# Substitutions in a minibinder against a Thermanaerovibrio response regulator

The target was a Thermanaerovibrio response regulator with a CheY-like receiver domain and a winged-helix DNA-binding domain.

Target sequence, possibly a single domain: MRFLVAEDDVSSNRLFQIYLSELGECRSALDGAEALKLFEEAVNGGDPFDAVLLDVLMPQMDGVDVFSRVRSMEARLGLAPTPVVFLSALGEEDVLGAVEGDPLVAVVRKPVSRGTLKEALDRLLGSPGGS

Starting minibinder sequence: SHIERMLEAEKERLFAMIDEKAKPLFAVNPEYDEARAIYKAQVAANGGDKAAPADQEEWKRTKKRLRDEWNAHDKDLKKVVDMLIATVNLLEQQ

Backbone model:
Amino acid sequence: MRFLVAEDDVSSNRLFQIYLSELGECRSALDGAEALKLFEEAVNGGDPFDAVLLDVLMPQMDGVDVFSRVRSMEARLGLAPTPVVFLSALGEEDVLGAVEGDPLVAVVRKPVSRGTLKEALDRLLGSPGGS
Amino acid sequence: SHIERMLEAEKERLFAMIDEKAKPLFAVNPEYDEARAIYKAQVAANGGDKAAPADQEEWKRTKKRLRDEWNAHDKDLKKVVDMLIATVNLLEQQ
């Protein structure tokens, strides 16, 4: 399993990497532009991420902006949609208008725990894994 | 090694403490509720698709400020997160 995480707070970014490292390999970005660059590089290299984790609030290019660009790229290239987890201080209402009806989106309210993150990923990836 | 087993046990203990402190409370932070209400009003005033760019940027800054203030008030959770990060860093050096 390969994960991409985007979070502008350094400590939160490291925490999410720690959670994800128990489930697979993790790449991290400290802003939305870097996240999109890493996502595109993975697709172009033939080794796409299995899930993307996006903090909703990031400067300049926020999590919803990254999500929209990822979905546009996937549609343009005929790729299957990548599962996305939004990490939100304000909850599901923060993203509802942008992600309405997307079955491969989950929202995890901050503060994020290992349990809540794993539950969201298990739902999106369809595997209870080595639970 | 004994040190690695001790650090793994500490890591698992810190995960459990974070899980406990992150349990959902049905009580909502009033400052976040106010910020969310402001955001929804701005979206509605802009016709429902997205806020005007200037309003959008002010709203993003407001949400980030409120989020950062809320995180700063949860000092016990921050301490546990910092301890977990330090523990994992030590494990990576083993």
């Amino acid at each position: 399993m390969r994960f991409l995480v985007a979070e502008d707070d350094v400590s939160s970014n490291r925490l999410f990497q720690i959670y994800l490292s128990e489930l697979g390999e993790c790449r991290s970005a400290l802003d939305g532009a870097e996240a999109l660059k890493l996502f595109e590089e993975a697709v172009n290299g033939g080794d796409p991420f299995d899930a993307v984790l996006l903090d909703v609030l990031m400067p300049q290019m926020d999590g919803v902006d990254v999500f929209s660009r990822v979905r546009s790229m996937e549609a343009r290239l005929g790729l299957a949609p990548t599962p996305v987890v939004f990490l939100s201080a304000l909850g599901e209402e923060d993203v509802l208008g942008a992600v309405e009806g997307d079955p491969l989106v989950a929202v995890v309210r901050k503060p994020v725990s290992r349990g809540t993150l794993k539950e969201a990923l298990d739902r999106l990836l369809g595997s209870p894994g080595g639970s | 090694s004994h040190i690695e087993r001790m650090l793994e046990a500490e890591k698992e203990r810190l995960f459990a403490m974070i899980d406990e402190k992150a349990k959902p409370l049905f009580a909502v932070n009033p400052e976040y509720d106010e910020a969310r209400a402001i955001y929804k009003a701005q979206v509605a005033a802009n016709g429902g698709d997205k806020a005007a760019p200037a309003d959008q940027e002010e709203w993003k800054r407001t949400k980030k400020r409120l989020r950062d203030e809320w995180n700063a008030h949860d000092k016990d959770l921050k301490k546990v997160v910092d301890m977990l990060i330090a523990t994992v860093n030590l494990l990576e050096q083993q």

All structures, and all verdicts on whether binding rose, fell or held, were computed rather than measured.

## I18V+Y32E

The first variant changed two residues in the binder's first helix: I18, which grazed target L15, Y19 and V112, and Y32, which rested against target A89 and L90. It came out behind in the prediction, so the starting sequence remained the working design.

No reliable binding arrangement emerged. Putting a charged glutamate beside nonpolar side chains was a plausible cause, though this variant could not separate that effect from the shortening at position 18.

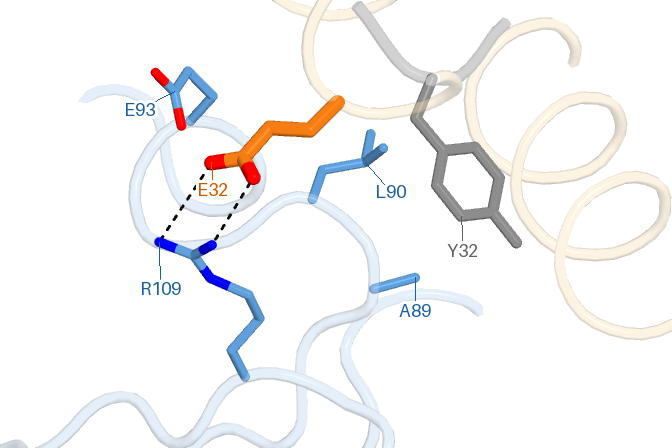
Y32E is shown with the old side chain in gray, the new one in orange, and target A89, L90, E93 and R109 in blue. These views use one predicted model apiece and draw its polar contacts as dashes; the discussion ignores those that don't recur across predictions.

## V81M

In the binder's second helix, V81 lay against target L15 and was replaced by the longer, more flexible methionine. The prediction put this variant about level with the working design, and valine was kept.

M81 still met target L15, while binder Y32 lost its contact with target A89. Either hydrophobic side chain apparently served to cover the leucine, and extra length added nothing.

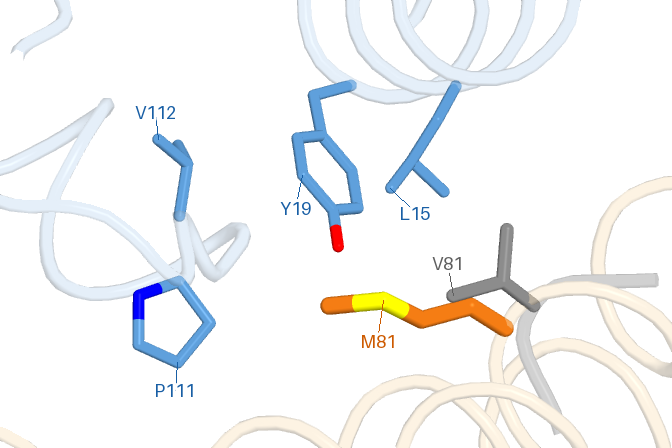
V81M is shown with target L15, Y19, P111 and V112.

## I85M

One turn farther along, binder I85 nestled against target S11, R14 and I18. Substituting methionine left the variant far behind in the prediction, and it was dropped.

Its placement on the target was uncertain. Methionine is hydrophobic and close to isoleucine in size, but unbranched, so the loss suggested that shape mattered at this position.

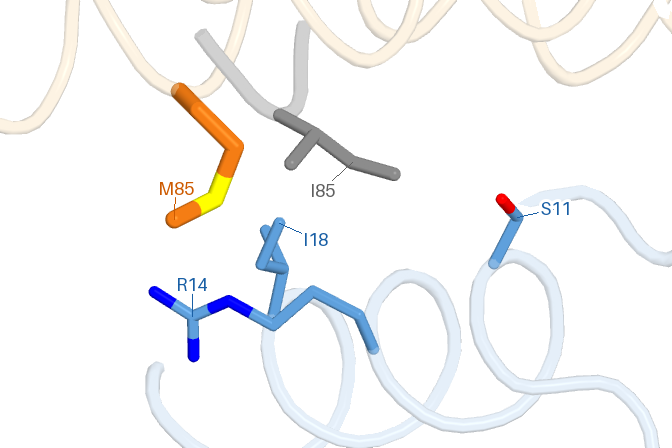
I85M is overlaid on the earlier design's pose, beside target S11, R14 and I18.

## E12D+E92M

Binder E12, in the first helix, formed a salt bridge with target R114 while sitting near the like-charged target E22. Binder E92, at the end of the second helix, paired with target R14. With the former shortened to aspartate and the latter changed to methionine, the variant came out far behind the working design in the prediction.

There was no dependable complex to inspect. Both salt bridges may have suffered, one through lost reach and the other through lost charge.

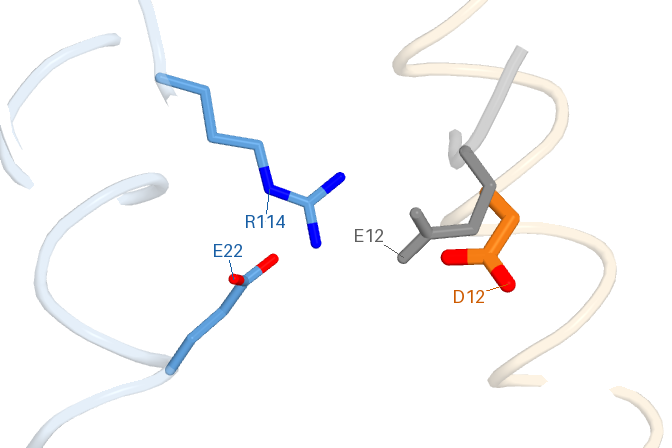
E12D appears with target E22 and R114.

## D19F+L77V

This variant put phenylalanine in place of binder D19, a first-helix residue hydrogen bonded to target S113. It also put valine in place of binder L77, which leaned on target P111 from the second helix. In the prediction the pair fell far behind, and neither substitution was kept.

The binder could not be positioned with confidence. Phenylalanine could not have supplied the hydrogen bond, and valine might have fallen short of the proline, so either could have been responsible.

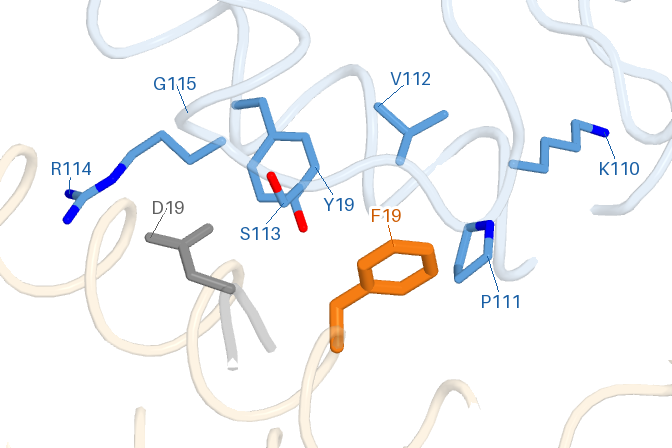
D19F is laid onto the earlier design's pose, with target Y19 and the stretch from K110 to G115.

## I85V

Valine at binder position 85 preserved the branching of the isoleucine that touched target S11, R14 and I18, but removed one carbon. The variant came out behind in the prediction, and isoleucine stayed.

The new contacts could not be established. Together with I85M, this result suggested that the patch on the target's helix needed both the bulk and the shape of isoleucine.

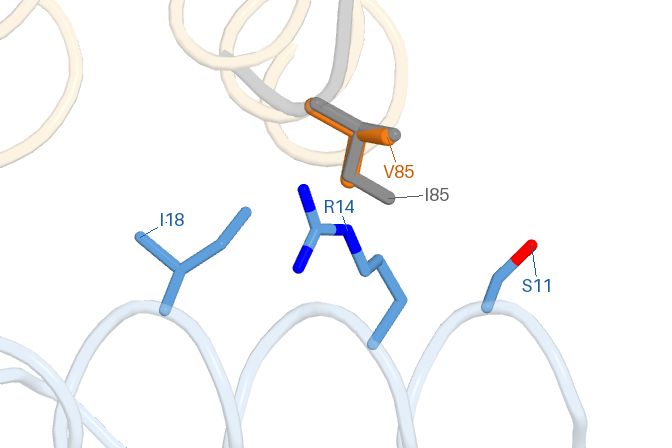
I85V is drawn with target S11, R14 and I18.

## E12P+D19Q

Two acidic residues in the binder's first helix were replaced: E12, the partner of target R114, and D19, the partner of target S113. The prediction placed the variant far behind the working design.

No trustworthy complex was obtained. Proline removed the charge needed for the salt bridge and may also have distorted the helix, since it lacks a backbone amide hydrogen. Glutamine's share of the loss remained unknown.

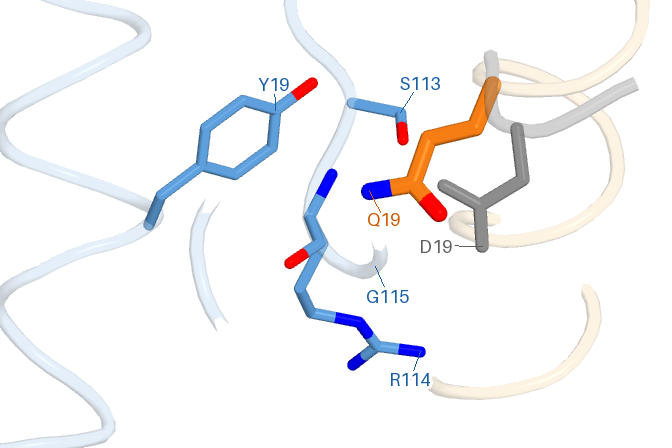
D19Q is superimposed on the earlier design's pose, near target Y19, S113, R114 and G115.

## L77F

Binder L77, which sat against target P111, became phenylalanine. This variant finished roughly even with the working design in the prediction and was not adopted.

F77 kept the proline contact, and the binder shifted. Binder K63 gained packing against target D62, binder W70 reached target A89, and binder D82 formed a hydrogen bond to target S11. Meanwhile, binder F15 and Y32 lost contact with target E22 and A89, respectively. An aromatic ring seemed to fit, with gains and losses perhaps cancelling.

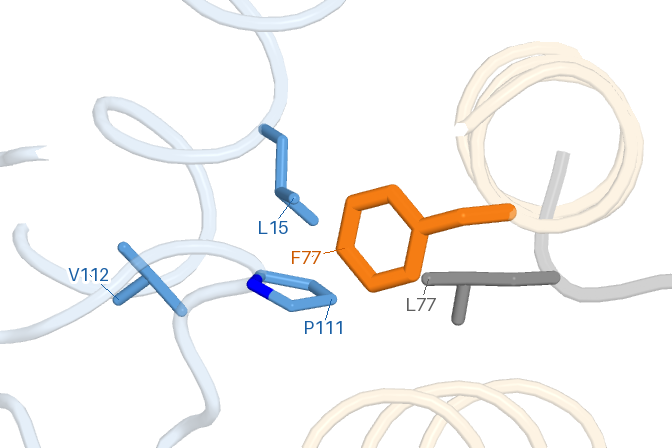
L77F appears alongside target L15, P111 and V112.

## Y32E

Here glutamate replaced binder Y32, the ring resting on target A89 and L90, with no accompanying substitution. It came out far behind in the prediction, and tyrosine was retained.

The model gave no convincing placement. Y32E was thus damaging by itself, probably because a carboxylate made a poor cover for a nonpolar patch. The contacts did not explain why the earlier pairing with I18V had lost less ground.

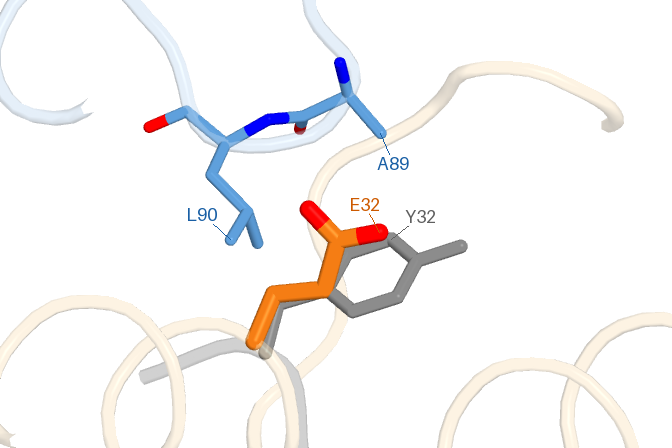
Y32E is overlaid on the earlier design's pose, next to target A89 and L90.

## D82N

Binder D82, in the second helix, only brushed target S11. Exchanging it for its neutral counterpart, asparagine, left the prediction essentially unchanged, so aspartate stayed.

N82 formed a hydrogen bond to target S11, and binder K78 gained a salt bridge with target D9. However, the salt bridge from binder K40 to target E93 disappeared, as did the contact between binder F15 and target E22. The new polar interactions seemed only to offset those losses.

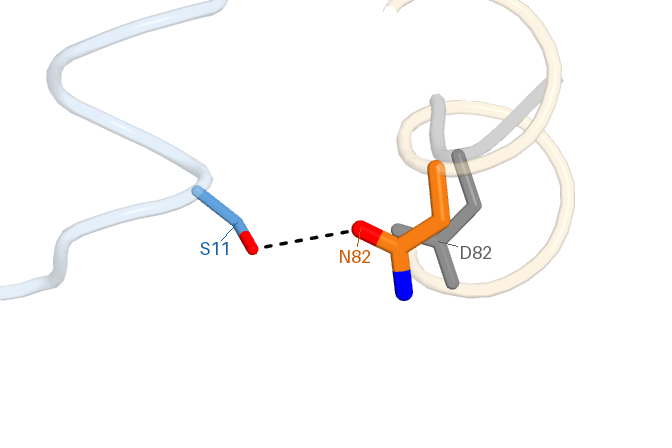
D82N is shown beside target S11.

## K63V+L84R

Both substitutions lay in the binder's second helix, where K63 rested on target L57 and L90, and L84 made marginal contact with target L15 and I18. The variant trailed far behind in the prediction and was discarded.

Its binding arrangement was unresolved. Valine may have lacked the reach of lysine's long hydrocarbon stem, or arginine may have brought a bulky charge too near a hydrophobic surface.

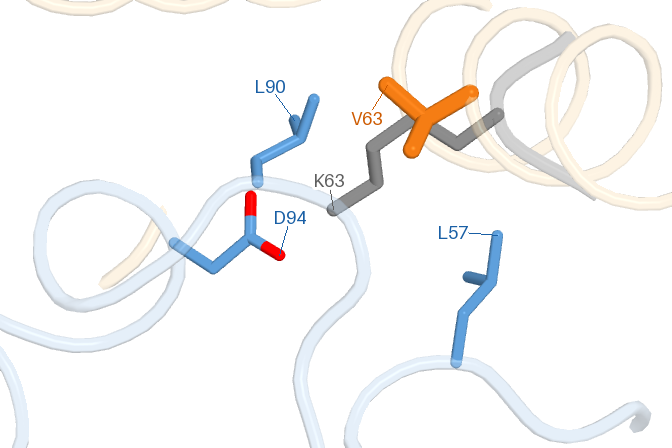
K63V is drawn with target L57, L90 and D94.

## F15T+I85Q

Binder F15, in the first helix, lay among target I18, Y19, E22 and R114, while binder I85 met target S11, R14 and I18. Making both polar put the variant far behind the working design in the prediction.

No contacts could be read reliably. The likely cost was hydrophobic packing around target I18, although the sensitivity of position 85 meant that F15T could not be blamed separately.

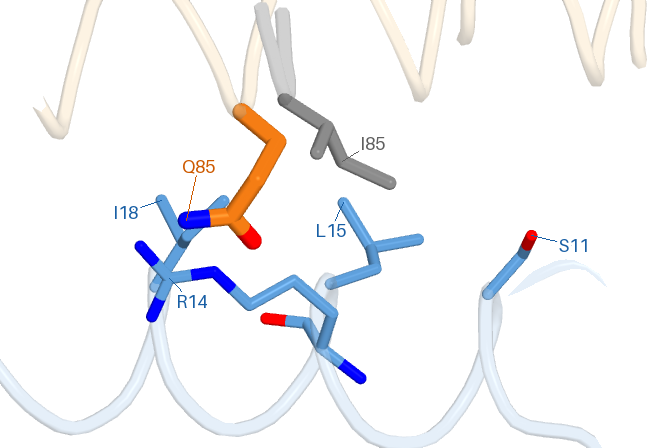
I85Q is laid onto the earlier design's pose, with target S11, R14, L15 and I18.

## K11Q+E92F

Glutamine replaced binder K11, a first-helix residue that skimmed target E22, and phenylalanine replaced binder E92, the salt-bridge partner of target R14. The prediction left this pair far behind, and it was set aside.

The complex was too uncertain to interpret. Each substitution removed a charge near an opposite one on the target, with E92F the likelier culprit because it replaced the more definite interaction.

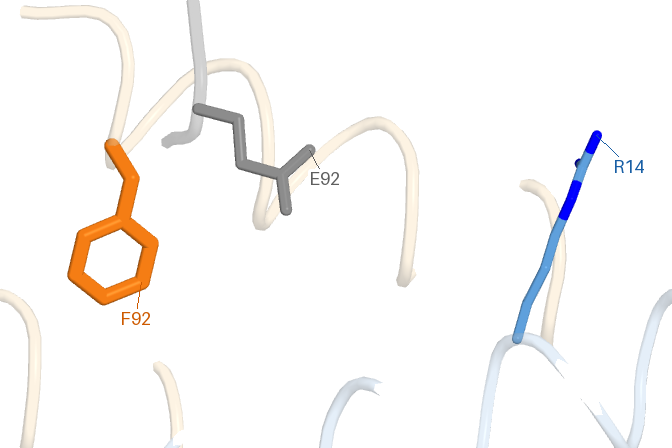
E92F appears with target R14.

## E92W

This variant changed only binder E92, swapping the carboxylate that paired with target R14 for tryptophan's large ring. It came out far behind in the prediction, so glutamate remained.

No credible pose was found. Aromatic rings can stack against arginine, but methionine, phenylalanine and tryptophan here had all accompanied large losses. This single substitution gave the best evidence that target R14 needed an acidic partner.

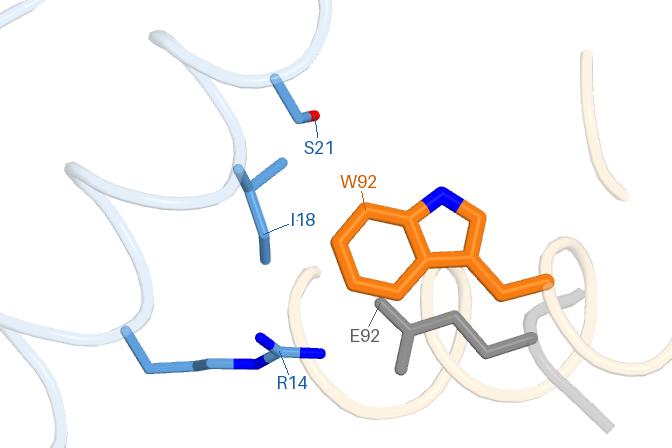
E92W is shown with target R14, I18 and S21.

## L25Q+L77Y

Binder L25, in the first helix, had no consistent contact with the target, whereas binder L77 touched target P111. They became glutamine and tyrosine, respectively. The variant came out ahead in the prediction and became the working design.

Y77 stayed against target P111, and Q25 still had no regular partner. The binder shifted, bringing its L66 onto target L57, its W70 onto target A89 and its D82 into a hydrogen bond with target S11. Target E22 lost its contact with binder F15 but was also no longer close to binder E12.

Relief of that charge repulsion may have helped, as may an aromatic ring against proline. Since L77F had been neutral, a ring alone seemed insufficient, and neither substitution could take sole credit.

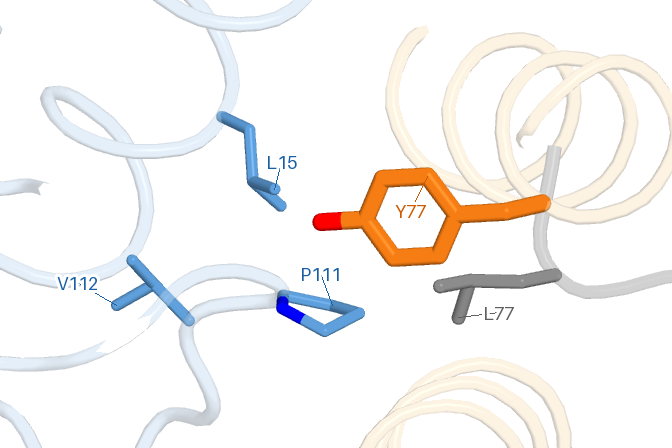
L77Y is drawn with target L15, P111 and V112.

## P30A

Binder P30 sat within the first helix and made no lasting contact with the target. With alanine there, the variant came out far ahead in the prediction, and P30A joined L25Q+L77Y in the working design.

A30 had no consistent target contact either, but the pose moved. Binder Q25 and F26 now lay against target P111, and binder N29 against target R109. Binder L66 and W70 parted from target L57 and A89, respectively, and binder R67 lost its salt bridge with target D8.

The benefit was probably indirect. Proline tends to kink helices while alanine favors them, so the substitution may have let neighboring residues settle onto the target.

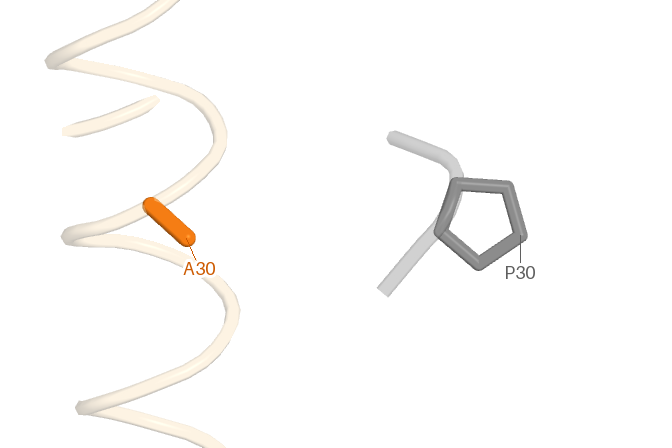
P30A is shown with the old binder laid onto the new pose and no target residue near enough to draw.

## K78M+K79A

In the working design's second helix, K78 formed a salt bridge with target D9, while neighboring K79 had no regular target partner. Replacing both lysines produced a near tie in the prediction, and neither substitution was carried forward.

M78 rested against target S11, which lost its contact with binder V81. The salt bridge appeared dispensable, or else the new packing compensated for it.

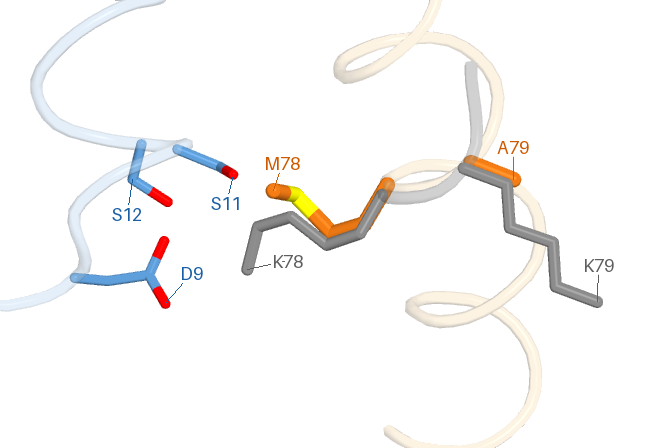
K78M+K79A is shown with target D9, S11 and S12.

## D19L

Binder D19, by now only in glancing contact with target S113, was changed to leucine. The variant came out neither ahead nor behind in the prediction, and aspartate was kept.

L19 likewise only grazed the serine, while binder Y32 and V81 lost contact with target G91 and S11, respectively. Position 19 seemed to contribute little in this pose, though that did not establish whether D19F or D19Q had been harmless in the earlier one.

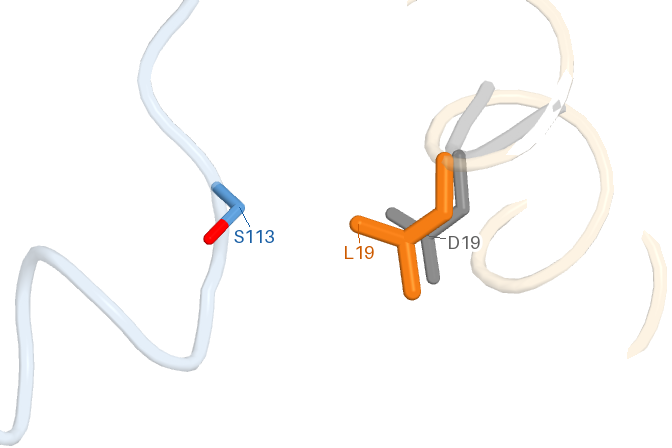
D19L appears beside target S113.

## A22F+R36Y

Two aromatic residues entered the binder's first helix. They replaced A22, which touched target P111, and R36, which lay along target E93 and formed a salt bridge with target D94. The prediction put the variant behind the working design, which stayed as it was.

F22 spread across target P111, V112 and S113, while Y36 kept the contact with target E93 but had no salt bridge. Binder Y32 traded its packing against target G91 for a hydrogen bond to that residue's backbone, and binder V81 lost target S11. The missing charge pair, or crowding at position 22, may have outweighed the wider contact.

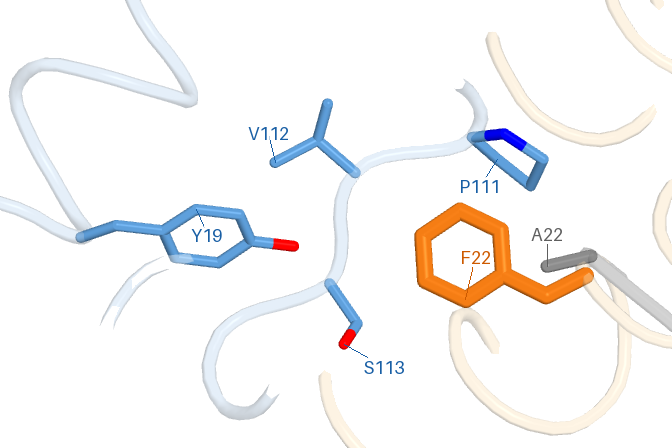
A22F is drawn with target Y19, P111, V112 and S113.

## L25Q+P30A+L77Y

The best design overall carried L25Q+P30A+L77Y. It came out far ahead of the starting design in the prediction, and its interface was modelled with confidence.

Final sequence: SHIERMLEAEKERLFAMIDEKAKPQFAVNAEYDEARAIYKAQVAANGGDKAAPADQEEWKRTKKRLRDEWNAHDKDYKKVVDMLIATVNLLEQQ

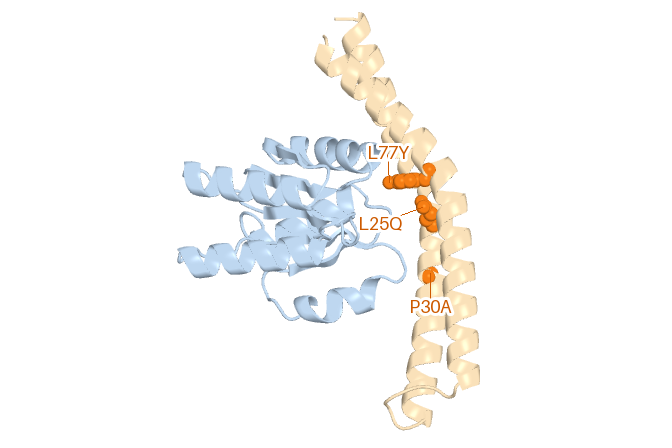
The whole final complex is shown with the target in pale blue, the binder in pale orange and the side chains of L25Q+P30A+L77Y as orange spheres.

## What the predictions favored against this target

Along the target helix bearing S11, R14, L15 and I18, the predictions favored a hydrophobic binder face made of F15, V81, I85 and V88. Position 85 preferred isoleucine to methionine or valine, whereas position 81 tolerated methionine. Polar partners bordered this face: binder D82 hydrogen bonded to target S11, and binder N89 and the acidic E92 engaged target R14.

Around target P111, the favored design gathered binder A22, Q25 and the aromatic F26, W70 and Y77. Nearby, binder Y32 covered target L90, and binder D33 and R36 supplied opposite charges to target R109 and D94, respectively. The largest predicted gain came from helix-friendly alanine at binder position 30, outside the direct contacts.

The clearest things to avoid were proline at binder position 30, glutamate at 32, a smaller or unbranched side chain at 85, and a hydrophobic replacement for the acid at 92. The predictions favored keeping these matches of shape and charge over simply adding larger side chains.